# Shaping a nanobody against an Lcl C-terminal domain

The surface covered by this nanobody brought together a helix with exposed hydrophobic side chains, a neighbouring set of strands, and loops bearing an acidic glutamate. It belonged to an Lcl C-terminal domain-containing protein from Crenothrix polyspora. All structures and binding effects described here were computed, and none was measured.

Target sequence: MCKQTKTAVLTCLMALLLPSITEAAQLCKAASIRATSPTNQYTDHKNGTVTSNRTGLMWKKCSEGQSWSVANGRCSGTAAKYSWQTALNRATAVNSKGGFAGKTDWRLPNIKDLASIVEEQCINPAINLAVFPATPSGWFWSSSPGDNVGAANAWYLDFSTGNDNWDYKILFEGRVRLVRSGL

Starting nanobody sequence: QVQLVESGGGLVQAGGSLRLSCAASGFTSSIRAMGWYRQAPGKEREFVAAIRLRSGFTYYADSVKGRFTISRDNAKNTVYLQMNSLKPEDTAVYYCAVSEIIIVRSEEFYDYWGQGTQVTVSS

Backbone model:
Amino acid sequence: MCKQTKTAVLTCLMALLLPSITEAAQLCKAASIRATSPTNQYTDHKNGTVTSNRTGLMWKKCSEGQSWSVANGRCSGTAAKYSWQTALNRATAVNSKGGFAGKTDWRLPNIKDLASIVEEQCINPAINLAVFPATPSGWFWSSSPGDNVGAANAWYLDFSTGNDNWDYKILFEGRVRLVRSGL
Amino acid sequence: QVQLVESGGGLVQAGGSLRLSCAASGFTSSIRAMGWYRQAPGKEREFVAAIRLRSGFTYYADSVKGRFTISRDNAKNTVYLQMNSLKPEDTAVYYCAVSEIIIVRSEEFYDYWGQGTQVTVSS
Repeated sequence: MCKQTKTAVLTCLMALLLPSITEAAQLCKAASIRATSPTNQYTDHKNGTVTSNRTGLMWKKCSEGQSWSVANGRCSGTAAKYSWQTALNRATAVNSKGGFAGKTDWRLPNIKDLASIVEEQCINPAINLAVFPATPSGWFWSSSPGDNVGAANAWYLDFSTGNDNWDYKILFEGRVRLVRSGL
Repeated sequence: QVQLVESGGGLVQAGGSLRLSCAASGFTSSIRAMGWYRQAPGKEREFVAAIRLRSGFTYYADSVKGRFTISRDNAKNTVYLQMNSLKPEDTAVYYCAVSEIIIVRSEEFYDYWGQGTQVTVSS
């Protein structure tokens, strides 16, 4: 029984006994960790957006590069990756092309905004997939500059674990989830 | 009101150990992370270690990784910093800090700070 990994694909040709390294499915520890982003904290507008009742922020449900299907209630396609500058430009592009869900004031979230949607009960990804379906387990850019003001770095949140970090704006690519202040 | 009480500081010889404690009280259910920062005389305050209270993920500055261990006792709303293999360079006032969010690596996101406890490591 071989589980698929980048490495184990080669190993399966040789012996079939080496374990495949697969990307783990989302793991949520609901019995031991209280949810931090439960579904009942959100108002789902059924138009590809949710509002957090805790923060008042309105979020697009899909990552940029994916498409919201009203008929299916799903996010389809692959979340796109962006440099930090093109992540900032993504909000401008959405707004200048008529916006989304009747709103034209979308923006790249700051690091505190991103932290507010982390589901600490879960990893891989560390997000409530009922609220934010098809969220990839990986890096999402914030608008927050890195610790060194004027440096080439910006903060991101790694939704594999919910950890914050920083990296080079032009050398590294991250995904984007757009947000706006509600009402 | 949230209050943070640090303890466990003192004088120790190089190579020795200390255990710092930080007890948090009076906070709402919104506390998400606790951390330790330190400030040596004439230097900027720097990150030492942090722990996310719900998940238990831990974070360390490179200068202390492998020597310091942060842990939590959620029943007591207390975090500990076990400091082993202490060096004179570890001499500083150590501050406990609490954040209402899970961002742990920048002091600007910590909402509450203790008064600090002195750690002095002699040669």

Residues were numbered sequentially along each chain, without an antibody numbering scheme. Each candidate carried one substitution in the binder and was compared with the reference, the best design up to that point.

## CDR1 and the target's loops

Our calculations indicated that R32W strongly disfavored complex formation. In the starting design, the binder's R32 lay against target T36 and formed a salt bridge with target E120. With tryptophan there, no reliable binding arrangement emerged. The substitution both removed a charge and added a bulky ring, and this candidate could not separate those effects.

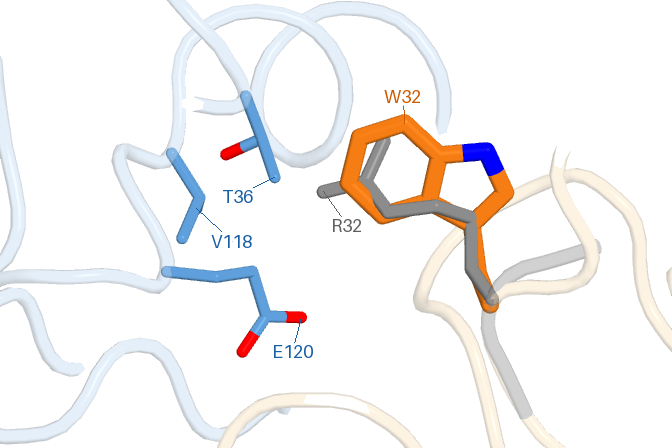
R32W near target T36, V118 and E120, with the old side chain in gray, the new one in orange and target residues in blue. Dashes in these pictures mark polar contacts in a single prediction; the text follows the consensus of the predictions, so the two can differ.

## CDR3 across the helix and strands

V104Y was predicted to make the binder's hold much looser. The valine had only grazed target D164, and the tyrosine candidate could not be placed with confidence. A large aromatic side chain may have been hard to fit so close to the strand.

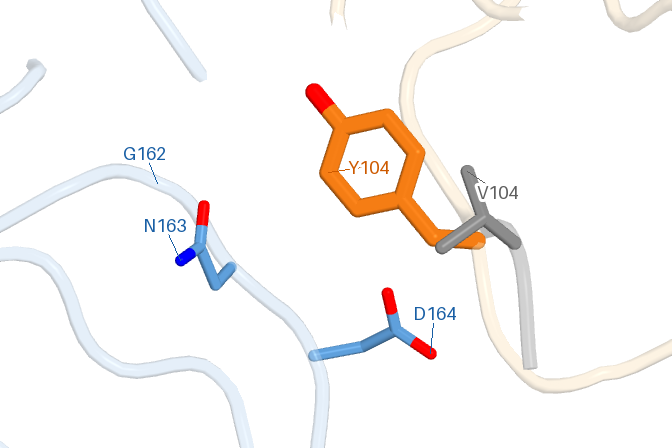
V104Y beside target G162, N163 and D164.

For I101V, the computed verdict was neutral for binding. Shortening the side chain reduced its packing against target K112 to a glancing contact. Meanwhile, binder I103 reached K112, and binder R105 gained a backbone hydrogen bond to target D164 and contact with N165. These gains may have offset the loss, and the starting design remained the reference.

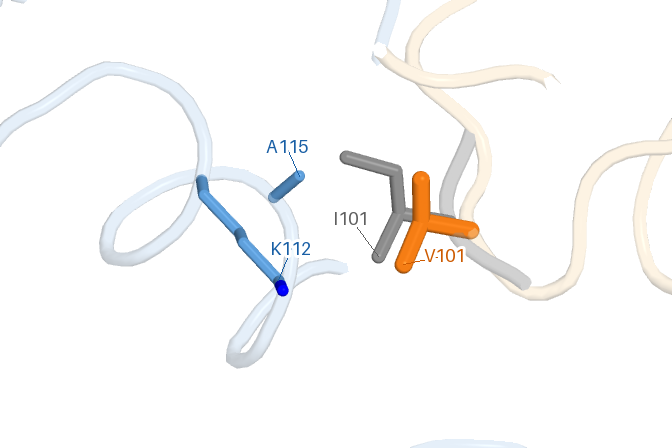
I101V with target K112 and A115.

The I103A variant lost much of its predicted affinity. Isoleucine had nestled against I111 and A115 on the target's helix and D164 on a strand, while alanine yielded no dependable model of the complex. A lone methyl group was probably too small to span these surfaces.

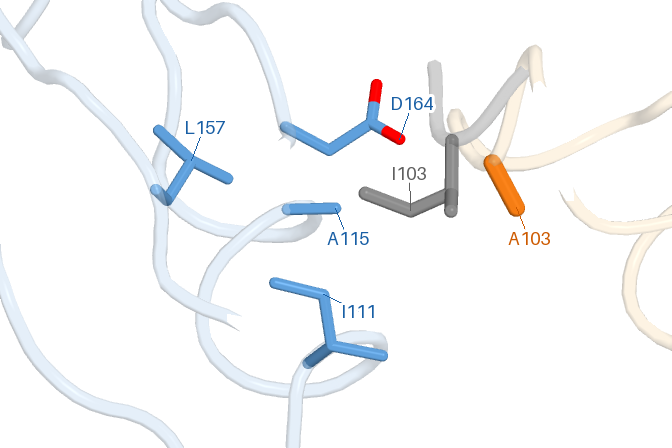
I103A, laid onto the earlier design's pose, with target I111, A115, L157 and D164.

The modelling showed R105L to be highly unfavorable for complex formation. Arginine had rested against target W155, and the leucine candidate found no convincing orientation. Although leucine is hydrophobic, it may have lacked the reach and polar end suited to a tryptophan bordered by polar residues.

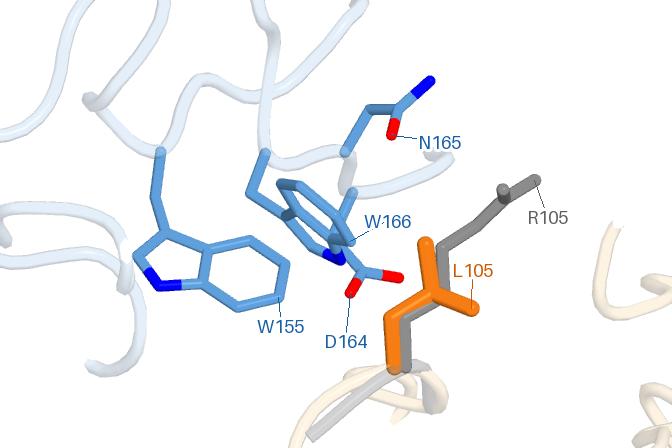
R105L near target W155, D164, N165 and W166.

With F109K, the expected grip on the target became far weaker. The binder's phenylalanine had packed against target I111, and with lysine the complex was no longer confidently predicted. A flexible, charged side chain was plausibly a poor partner for that hydrophobic spot, especially with target K112 nearby.

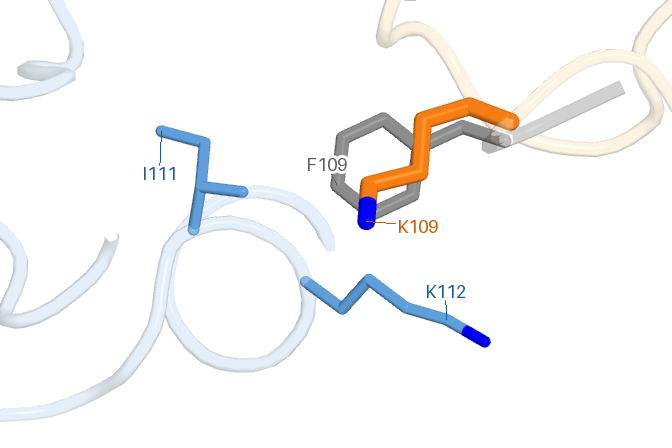
F109K beside target I111 and K112.

I103L was calculated to stabilize binding. Leucine kept the contacts with target I111, A115 and D164 and added K112. Binder R105 also gained contact with target N165 and hydrogen bonds to D164 involving the backbones of both residues. Leucine has the same size as isoleucine but branches farther from the backbone, so the gain probably came from shape. This candidate became the reference.

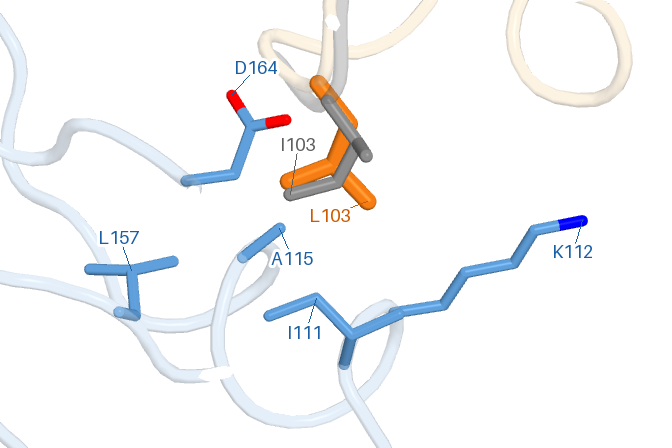
I103L among target I111, K112, A115, L157 and D164.

## CDR1 and CDR2 around N163 and E120

The Y59A variant gained predicted affinity. Tyrosine had packed against target N163 and hydrogen-bonded to it, whereas alanine made no lasting contact with the target. The contacts alone did not explain the gain, though a smaller residue may have let the surrounding loop settle more comfortably. Y59A was carried forward alongside I103L.

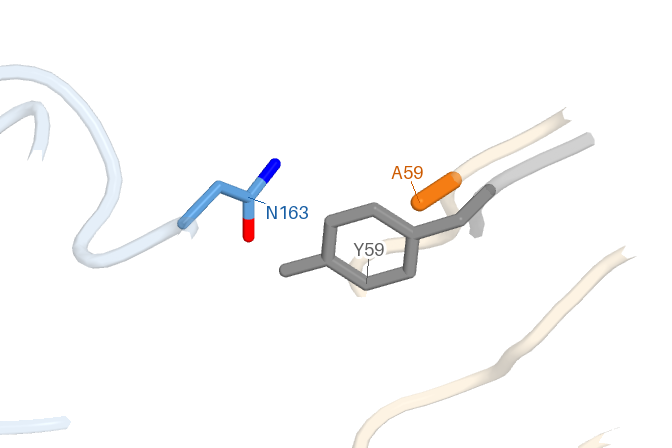
Y59A next to target N163.

Our calculations indicated that R32P favored complex formation. Proline gave up the salt bridge to target E120 and had no persistent target contact, but binder R54 now formed a salt bridge with that glutamate. The charge pairing had passed to another arginine, and proline may also have stiffened CDR1. In hindsight, the trouble with R32W was more likely its bulk than its lack of charge. R32P joined the reference.

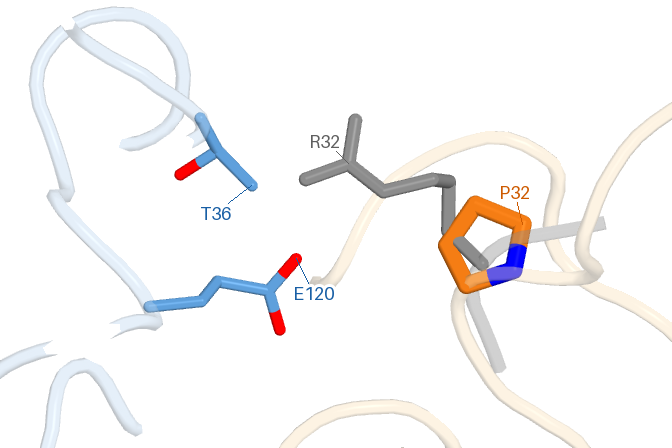
R32P near target T36 and E120.

A59R loosened the modelled hold considerably. Unlike alanine, arginine reached the target, packing on N163 and hydrogen-bonding to the backbone of D164. Binder R52 and R105 also gained hydrogen bonds, to the target's G162 backbone and N165 respectively. These additions did not account for the decline, but alanine's advantage over both tyrosine and arginine suggested that long side chains carried a cost here.

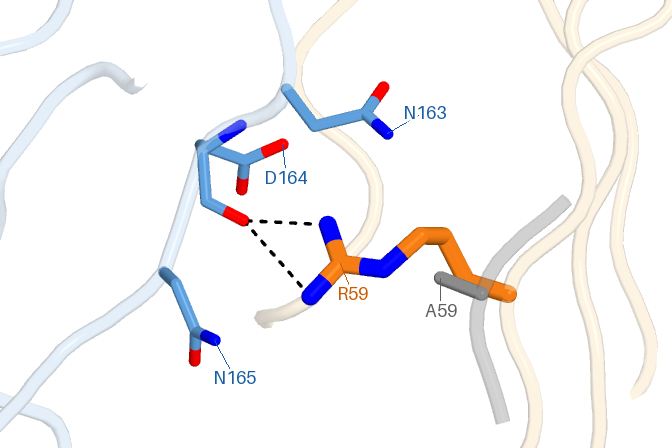
A59R with target N163, D164 and N165.

R54W came out as destabilizing in the predictions. Tryptophan preserved arginine's packing against target T36 and E120 but could not form the salt bridge. With R32 already gone, the positive charge at position 54 appeared to offer something that packing could not replace.

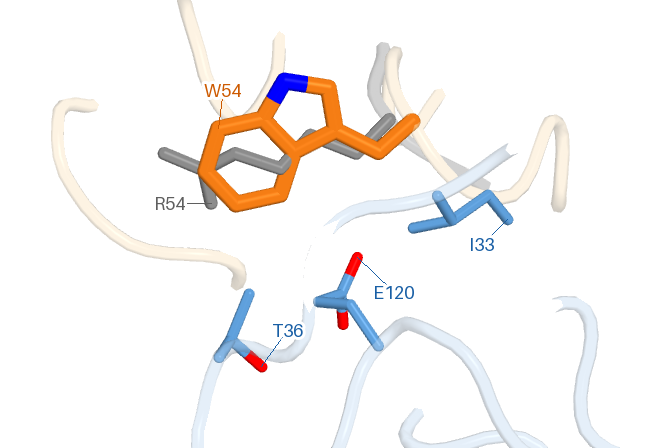
R54W beside target I33, T36 and E120.

## The middle of CDR3

The L103P variant suffered a large loss of computed affinity. Proline still touched target A115 and D164 but lost I111 and K112, and the binder shifted on the target. Binder R52 lost its salt bridge to E120 and its packing on G162, and binder F57 left I123 and met N163. New hydrogen bonds, from R52 to the G162 backbone and from the binder's S106 backbone to D164, evidently did not compensate. As with alanine, the side chain seemed too short to fill the site, and proline may also have distorted the loop.

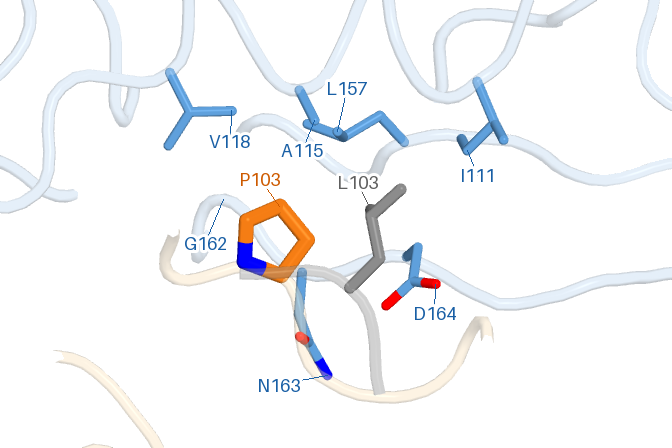
L103P with nearby target residues, including I111, A115 and D164.

According to the models, R105H disfavored association with the target. Histidine retained the packing on target W155 and D164 and the backbone-mediated hydrogen bonds, and even added a hydrogen bond to D164. However, it no longer reached N165. Together with R105L, this suggested that arginine's length and positive charge suited the site better than either shorter replacement.

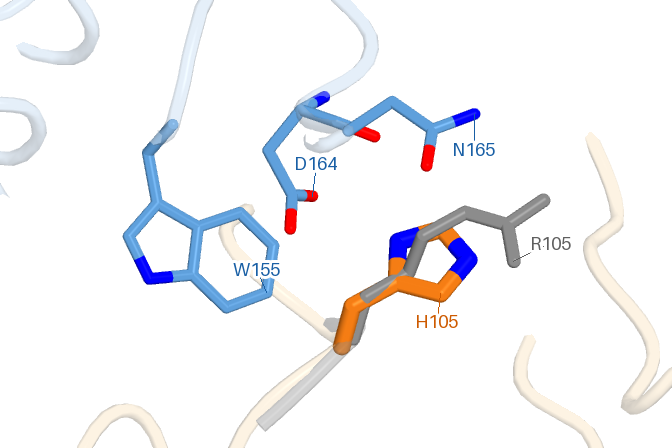
R105H against target W155, D164 and N165.

## The margins of CDR1 and CDR2

S29F left the predicted hold neither appreciably tighter nor looser. Neither serine nor phenylalanine made sustained contact with the target, so the added ring apparently had nothing to pack against there. The reference kept its serine.

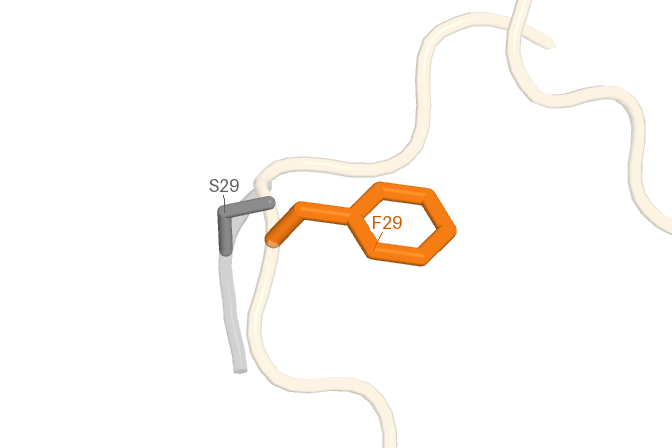
S29F, with no target residue close enough to be drawn.

The computed verdict on R54E was strongly destabilizing for binding. Glutamate still touched target E120, but the salt bridge and the contact with T36 disappeared. Placing one negative charge beside another probably turned attraction into repulsion, which would explain a heavier penalty than that of the neutral tryptophan.

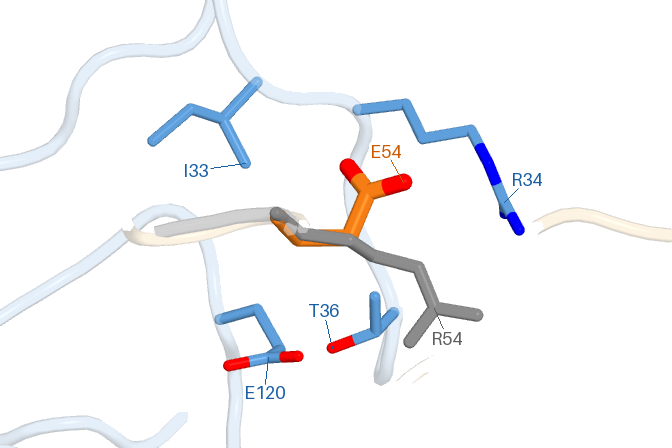
R54E near target I33, R34, T36 and E120.

The L53I variant essentially kept its expected affinity. Although it sat between the binder's R52 and R54, position 53 did not steadily engage the target with either side chain. This conservative exchange presumably disturbed little, and it was not carried forward.

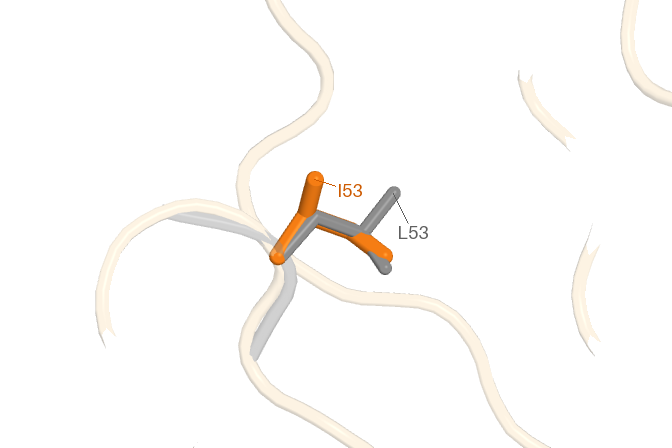
L53I, with no target residue within drawing range.

## CDR3 beside W155

Our calculations found that S106D sharply disfavored complex formation. Serine had sat against target W155, and the aspartate candidate gave no trustworthy bound structure. A carboxylate is costly to shield from water, which may have made it a poor neighbour for the aromatic ring.

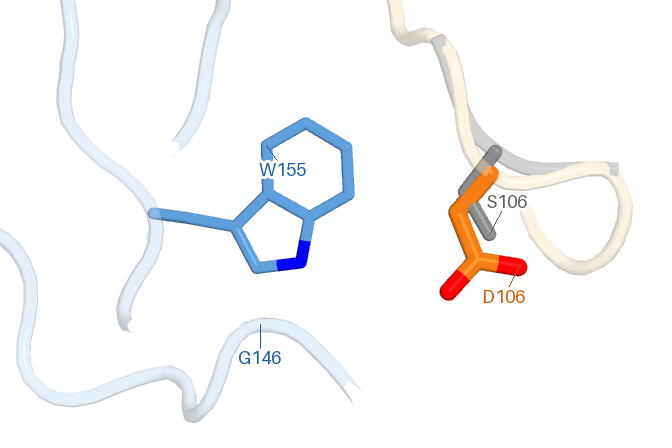
S106D, laid onto the earlier design's pose, with target G146 and W155.

## The complete interface

The best design was R32P/Y59A/I103L. It was predicted to bind far better than the starting nanobody, with a confidently modelled interface.

Final nanobody sequence: QVQLVESGGGLVQAGGSLRLSCAASGFTSSIPAMGWYRQAPGKEREFVAAIRLRSGFTAYADSVKGRFTISRDNAKNTVYLQMNSLKPEDTAVYYCAVSEIILVRSEEFYDYWGQGTQVTVSS

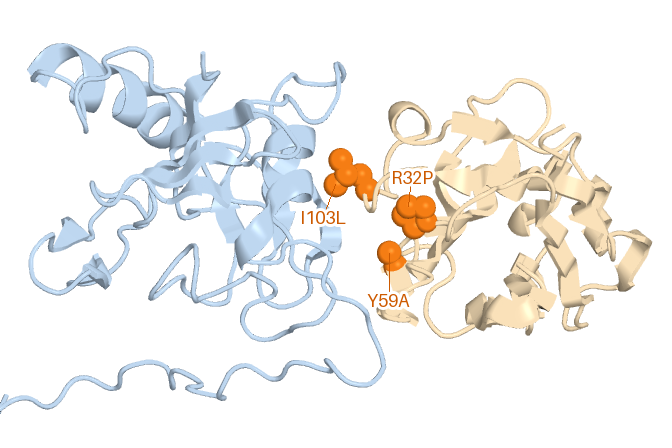
The final complex, with the target in pale blue, the binder in pale orange and side chains that differ from the start as orange spheres.

Against the target's helix, the predictions favored hydrophobic side chains of the right shape. Binder L103 fitted among target I111, K112, A115 and D164, while F109 covered I111 and W155. Binder I101 lay against K112 and tolerated valine. Binder I102, on V118 and E120, and F57, on I123 and T161, extended the packing but were never varied.

Along the strands, the models favored a compact V104 with its backbone bonded to target D164, a long R105 across W155, D164 and N165, and a small, uncharged S106 beside W155. At target E120 they favored positive charge, supplied by binder R54 and the untested R52, which also hydrogen-bonded to the T161 backbone and N163.

Binder positions 32 and 59 did best with proline and alanine, neither in steady contact with the target, while the changes at 29 and 53 mattered little. The predictions argued against bulky replacements at 32, 59 and 104, alanine or proline at 103, leucine or histidine at 105, and lysine at 109. They also disfavored removing the positive charge at 54 and, more strongly, placing an acidic side chain at 54 or 106.